Side-chain substitutions in a minibinder against a Clostridioides difficile ribosomal protein

Target, a ribosomal protein from C. difficile (possibly one domain of it): MSGDDSTLLDLKKGKVNLILIAEDASNNTKKLFKDKSTFRNIPYLFFSTKEEIGFAIGKSPRAVVGIKDENFSKKIIELIEI

Starting minibinder, 68 residues: SEEEVRRMAKELKAKAKDLGPKADIFASLVEEAEEGKPEVYAGNPNPGYTPQIILLRILRIIYRRLLQ

Structure prediction before any mutation:
């Protein structure tokens, strides 16, 4: 199971407040997380690359990372908006 | 390491000054990341990758995006 499966599990448990999806993730991965996030009313952003995300967390390239903290998530969203 | 966390946070706070009206929000995020309070779900990170390092690296990527 990849880190994508772990993020998907936490999303289903309601433990995630923001999903960051790599711009170069596969279309299937983008659709999966976009659809699951939308169903749960959780914001998502297309962000960075699999390589950069993987490097940040000390892993191989990863398509997604979830932010669990609500306040941190809200501030990131505010920061990226115009 | 604790020293690496402090160094990255100090660098990012200094860089935040270049973000204009967004500087305070970004600096606030850097301080929260340095404290390690926000949870990030990133699977099973390699040894030596603390929550602080992960969050600060994510914020560095965000900083680069904001400059574009």

The site combined a hydrophobic surface (target Phe47, Phe72, Ile76 and Leu79) with exposed backbone at Gly66 and Lys68, near polar Ser6, Thr7 and Asp10. Binder helices 2 and 3 covered the former, and their connecting loop followed the latter.

All structures and binding outcomes here came from computation, not measurement. Each candidate was made from the parent, the best design so far, and its substitutions were carried forward only if it improved on that parent.

1. I25L+N46D changed Ile25 in helix 2, which lay against target Lys75, Glu78 and Leu79, and loop residue Asn46, which hydrogen-bonded to the target's Gly58 backbone. The complex was predicted to be about as tight as the parent's. Leu25 kept the same partners, while Asp46 formed a salt bridge with target Lys59, perhaps an even trade for the lost bond.

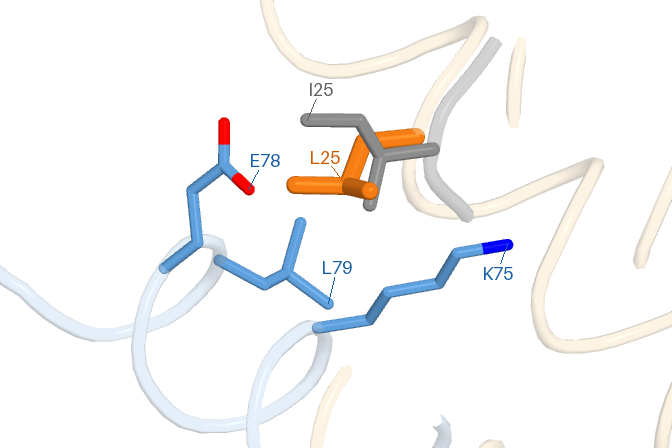
I25L, with the old side chain gray, the new one orange, and target Lys75, Glu78 and Leu79 blue. Each close-up shows one of several predicted models, with close polar atoms joined by dashes; the text goes by what most predictions agree on, which may be fewer bonds.

2. A33E+Y41H replaced Ala33 in helix 2, which grazed target Phe72, and loop residue Tyr41, which contacted target Ser6, Thr7, Asp10 and Lys68 and paired its backbone with Gly66. The variant performed worse than the parent in the model. His41 added hydrogen bonds, so the cost may have come from pressing the larger, charged Glu33 against Phe72.

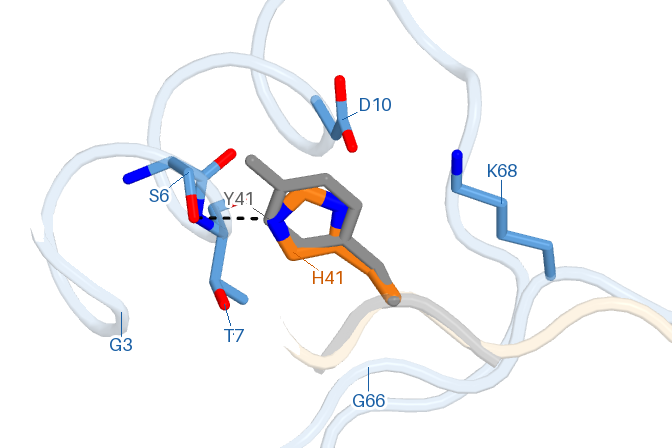
Y41H among target Ser6, Thr7, Asp10 and Lys68.

3. I25M+N44Q altered Ile25, beside target Lys75, Glu78 and Leu79, and loop residue Asn44, whose backbone bonded to target Lys59. Predicted association was on par with the parent's. Both positions kept their contacts, suggesting that neither needed an exact side-chain shape.

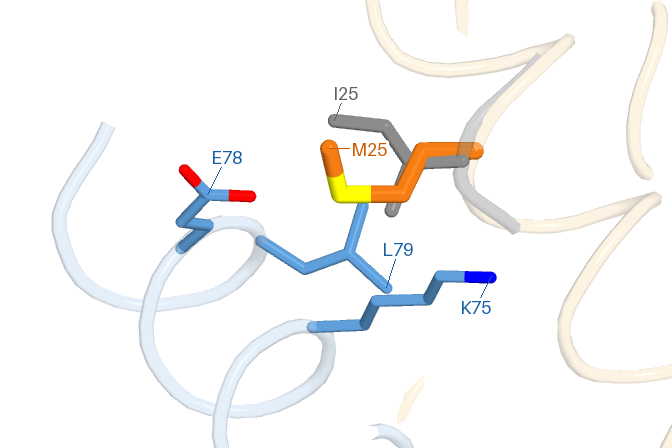
I25M beside target Lys75, Glu78 and Leu79.

4. L55V+L66A shortened two helix 3 leucines that rested on target Phe72 and Leu79, respectively. The complex was expected to hold about as tightly as the parent's. Both smaller residues still reached their partners, which may explain the tolerance.

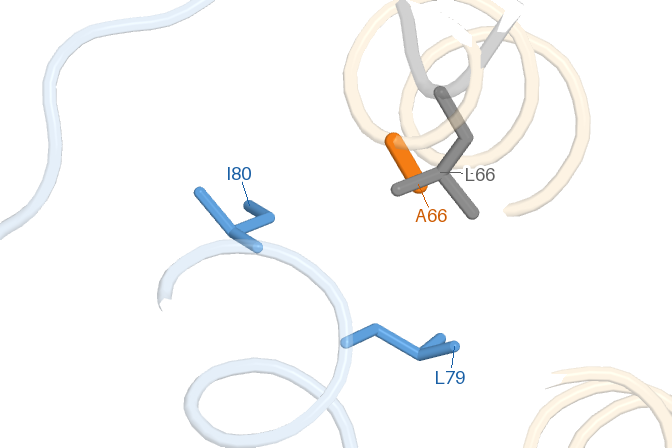
L66A near target Leu79 and Ile80.

5. A33S+Y41D exchanged Ala33, at the edge of target Phe72, and Tyr41, which hydrogen-bonded to target Ser6. Computed performance matched the parent's. Asp41 lost that bond and approached the like-charged target Asp10, but retained the backbone pairing with Gly66, which perhaps mattered more.

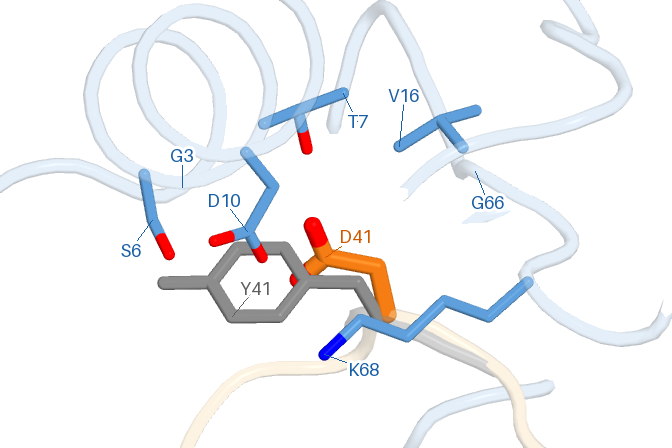
Y41D among target Asp10, Gly66 and Lys68.

6. Y41Q+Y49E+R57W replaced Tyr41, by target Ser6 and Asp10; loop residue Tyr49, on target Ala56, Ile57 and Gly58; and Arg57 in helix 3, bonded to the target's Phe55 backbone. Modelled association was comparable to the parent's. Gln41 bonded to Asp10 and Trp57 leaned on Phe55, possibly offsetting Glu49's near loss of contact.

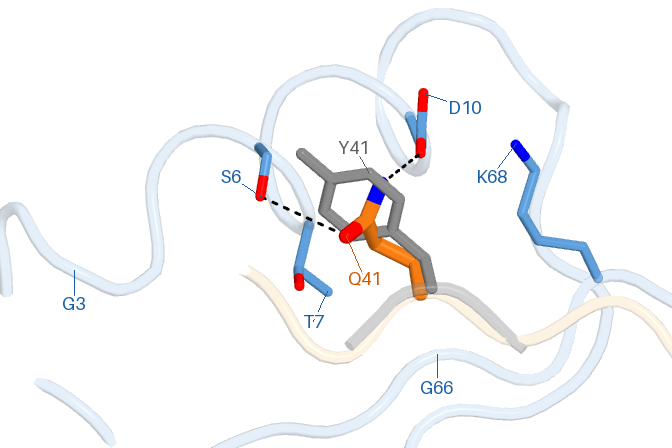
Y41Q among target Ser6, Thr7, Asp10 and Lys68.

7. P38F+N44D changed loop residues Pro38, against target Asp69 and Phe72, and Asn44, bonded to target Lys59. The complex was computed to be about as tight as the parent's. Phe38 reached no new partner and Asp44 lost the bond, which therefore seemed dispensable.

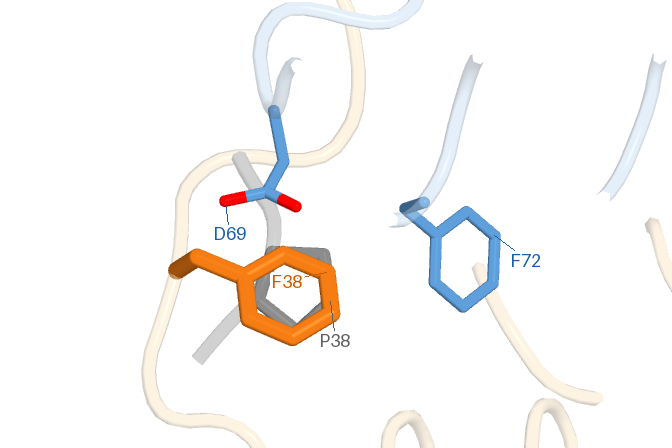
P38F beside target Asp69 and Phe72.

8. L29A+P38A trimmed Leu29 in helix 2, which touched target Phe72, Lys75 and Ile76, and Pro38, which touched Asp69 and Phe72. The variant was predicted to perform better and became the parent. Ala29 retained only Lys75, Ala38 kept both partners, and binder Glu32 and Ala33 gained contacts with Phe72. Less bulk may have let the helix settle, although neither substitution was tested alone.

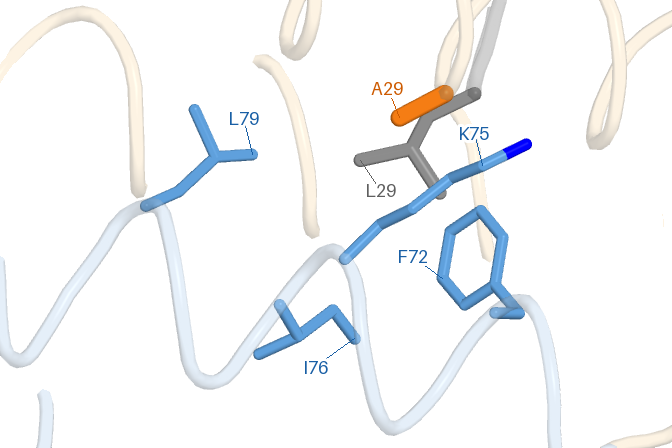
L29A facing target Phe72, Lys75, Ile76 and Leu79.

9. E39D+R64N altered loop residue Glu39, backbone-paired with target Lys68 and Asp69, and Arg64 in helix 3, which scarcely reached target Glu52. Predicted association was level with the parent's. Asp39 kept the Lys68 pairing, which needs no particular side chain, and Asn64 made no lasting contact.

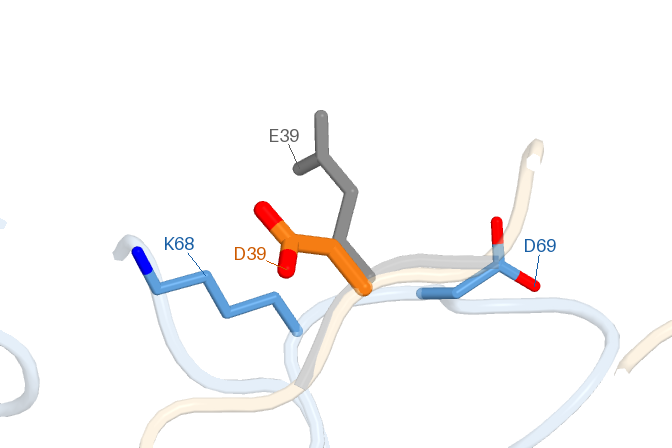
E39D beside target Lys68 and Asp69.

10. N44Y+R65I replaced Asn44, bonded to target Lys59, and Arg65 in helix 3, which touched target Phe47 and bonded to the Phe46 backbone. The modelled complex was about as tight as the parent's. Tyr44 kept its backbone bond and Ile65 stayed on Phe47, suggesting that arginine's hydrogen bond added little.

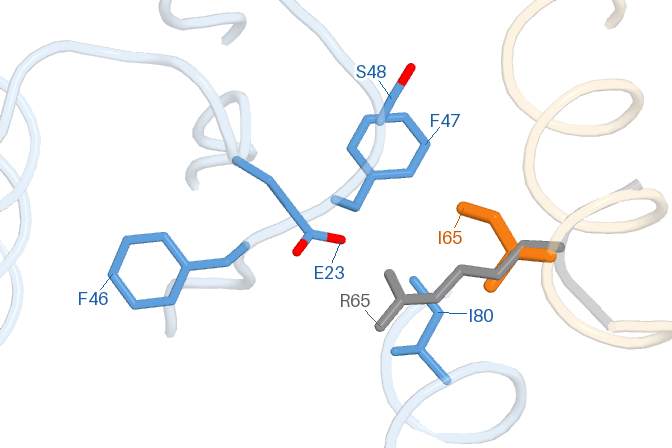
R65I near target Phe46 and Phe47.

11. K22L+A29R changed two helix 2 residues: Lys22, bonded to the backbone of target Leu79 and Ile82, and Ala29, against target Lys75. Predicted performance was far worse than the parent's. Leu22 lost both bonds, while Arg29 paired with target Glu78 but brought positive charge close to Lys75. Binder Ile25 also lost packing, so crowding, repulsion and missing bonds could all have contributed.

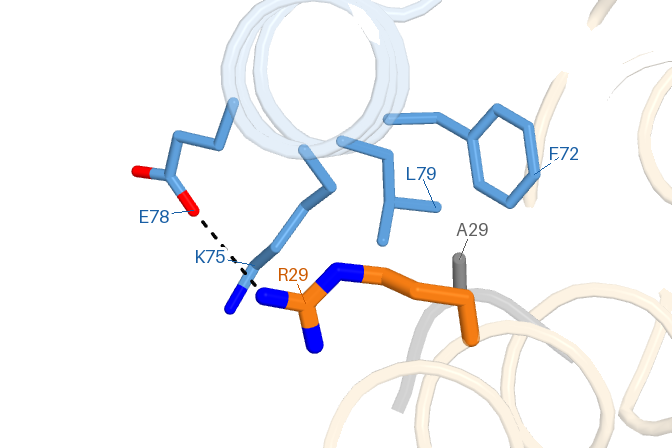
A29R facing target Lys75, Glu78 and Leu79.

12. I62H+L66M exchanged Ile62 in helix 3, nestled among target Phe47, Ile76, Leu79 and Ile80, and Leu66, on Leu79. Computed association was strongly disfavored relative to the parent. His62 bonded to the Leu79 backbone but lost Ile76, and Met66 disengaged. A polar ring probably suited this hydrophobic pocket poorly.

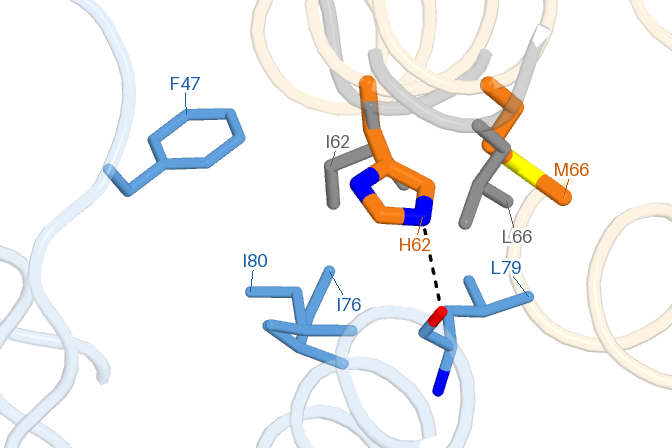
I62H+L66M with target Phe47, Ile76, Leu79 and Ile80.

13. A33F+I62L altered Ala33, on target Phe72, and Ile62, in the same pocket. The complex was predicted to be far less tight than the parent's. Leu62 kept isoleucine's partners, while Phe33 met target Asn71 and Phe72 and binder Glu32 lost its hold on Phe72. Crowding at position 33, altered branching at 62, or both may have been responsible.

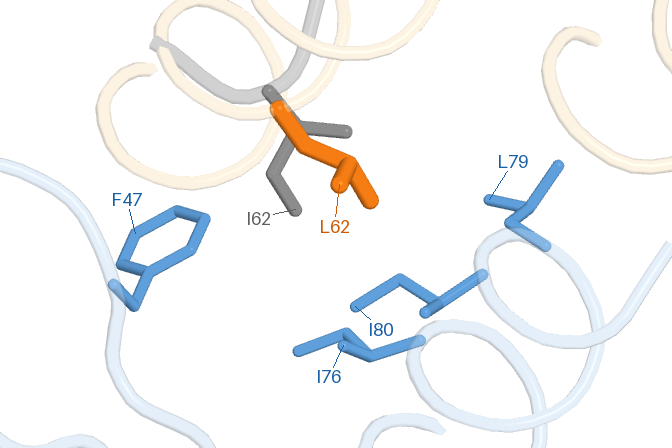
I62L among target Phe47, Ile76, Leu79 and Ile80.

14. K37V+Y49W replaced loop residues Lys37, which brushed target Asp69, and Tyr49, on target Ile57 and Gly58. The variant performed far worse than the parent in the model. Trp49 kept both partners and Val37 had none, so local contacts did not explain the drop. Binder Glu32's lost salt bridge with target Lys75 may have contributed.

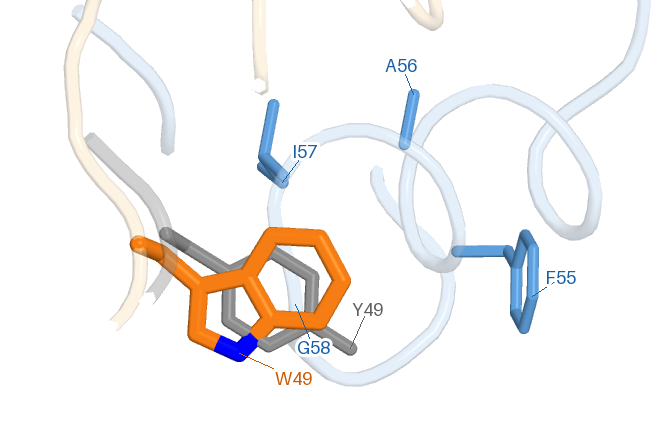
Y49W beside target Ala56, Ile57 and Gly58.

15. D24K+Y41S+L67M changed Tyr41, lying across target Ser6, Thr7, Asp10 and Lys68, and two helical residues without stable target contacts. Predicted association was favored, making this candidate the parent. Ser41 hydrogen-bonded to Thr7 and Asp10 and kept the Gly66 pairing, while binder Ala42 gained a backbone bond to target Arg62. A small hydroxyl plausibly suited this polar patch, though Lys24 and Met67, still off the interface, may have helped indirectly.

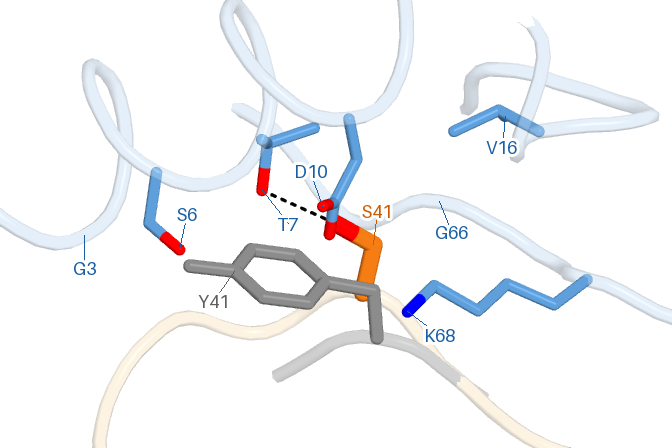
Y41S among target Thr7, Asp10, Gly66 and Lys68.

16. N44S+L55F exchanged Asn44, bonded to target Lys59, and Leu55, on target Phe72. The complex was expected to be less tight than the parent's. Ser44 kept the bond and Phe55 additionally reached target Ile67, but binder Ser41 lost a bond to target Thr7. The larger ring may have disturbed the loop's seating.

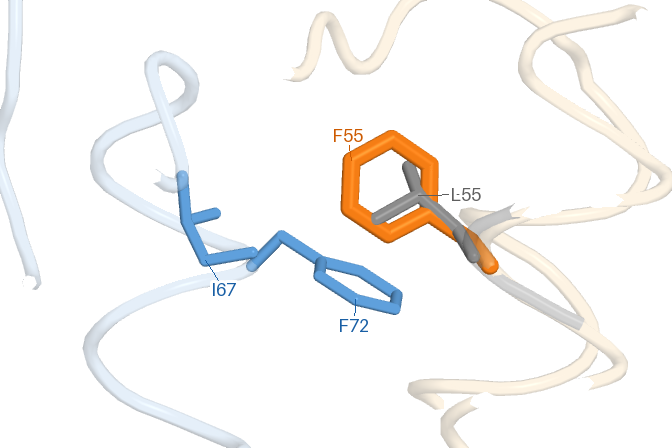
L55F beside target Ile67 and Phe72.

17. A38V+N46P replaced Ala38, on target Asp69 and Phe72, and Asn46, hydrogen-bonded to target Ile57, Gly58 and Lys59. The variant was computed to perform better and became the parent. Val38 kept both partners, whereas Pro46 gave up the bonds and simply rested on Gly58. Contacts alone did not explain the gain; a stiffer loop or snugger packing might.

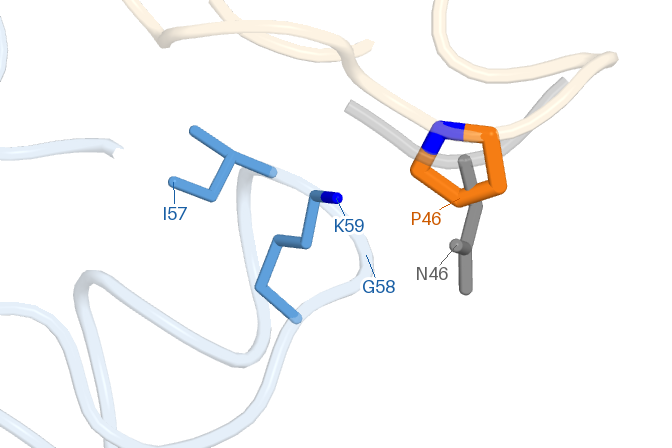
N46P beside target Ile57, Gly58 and Lys59.

18. V40L+I62P changed loop residue Val40, which skimmed target Gly66, Ile67 and Lys68, and Ile62, in the target's Phe47 pocket. Modelled association was strongly disfavored relative to the parent. Leu40 settled on Ile67, but Pro62 hardly reached the pocket walls. Proline probably left a cavity and may have distorted helix 3.

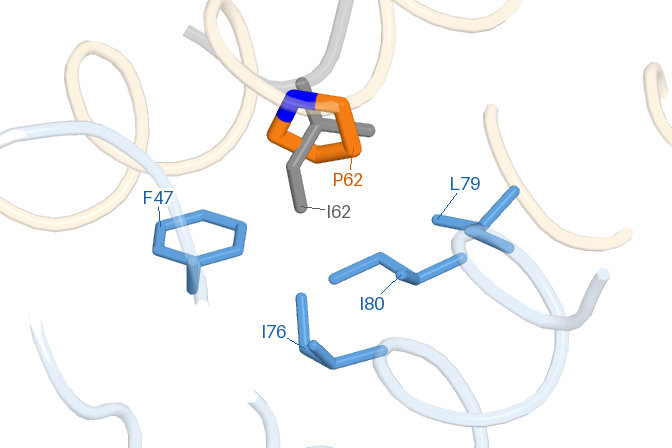
I62P among target Phe47, Ile76, Leu79 and Ile80.

The best design was candidate 17, predicted to bind far better than the start and differing from it by D24K+L29A+P38V+Y41S+N46P+L67M.

Final sequence: SEEEVRRMAKELKAKAKDLGPKAKIFASAVEEAEEGKVEVSAGNPPPGYTPQIILLRILRIIYRRLMQ

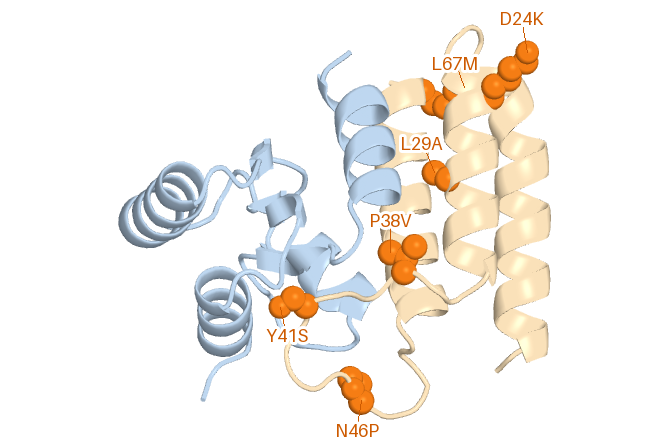
The final complex, with the target pale blue, the binder pale orange and side chains that differ from the start as orange spheres.

For this target, the predictions favored a hydrophobic center with binder Ile62 among target Phe47, Ile76, Leu79 and Ile80. Every candidate replacing it fared far worse, even with leucine, although each carried a second substitution. Around target Phe72 and Lys75, they favored modest bulk: alanine at binder positions 29 and 33, valine at 38, and leucine or valine at 55. Binder Lys22, Glu32 and Tyr49 were retained for their hydrogen bonding, salt bridge and packing, respectively.

In the loop, the favored arrangement combined backbone pairing to target Gly66 and Lys68 with serine at binder position 41 and proline at 46. Positions 25 and 44 tolerated variety. With the caution that substitutions were never tested singly, the predictions argued against large or charged residues at 29 and 33, leucine at 22, tryptophan at 49 and phenylalanine at 55. Extra contacts alone were no guarantee of better predicted binding.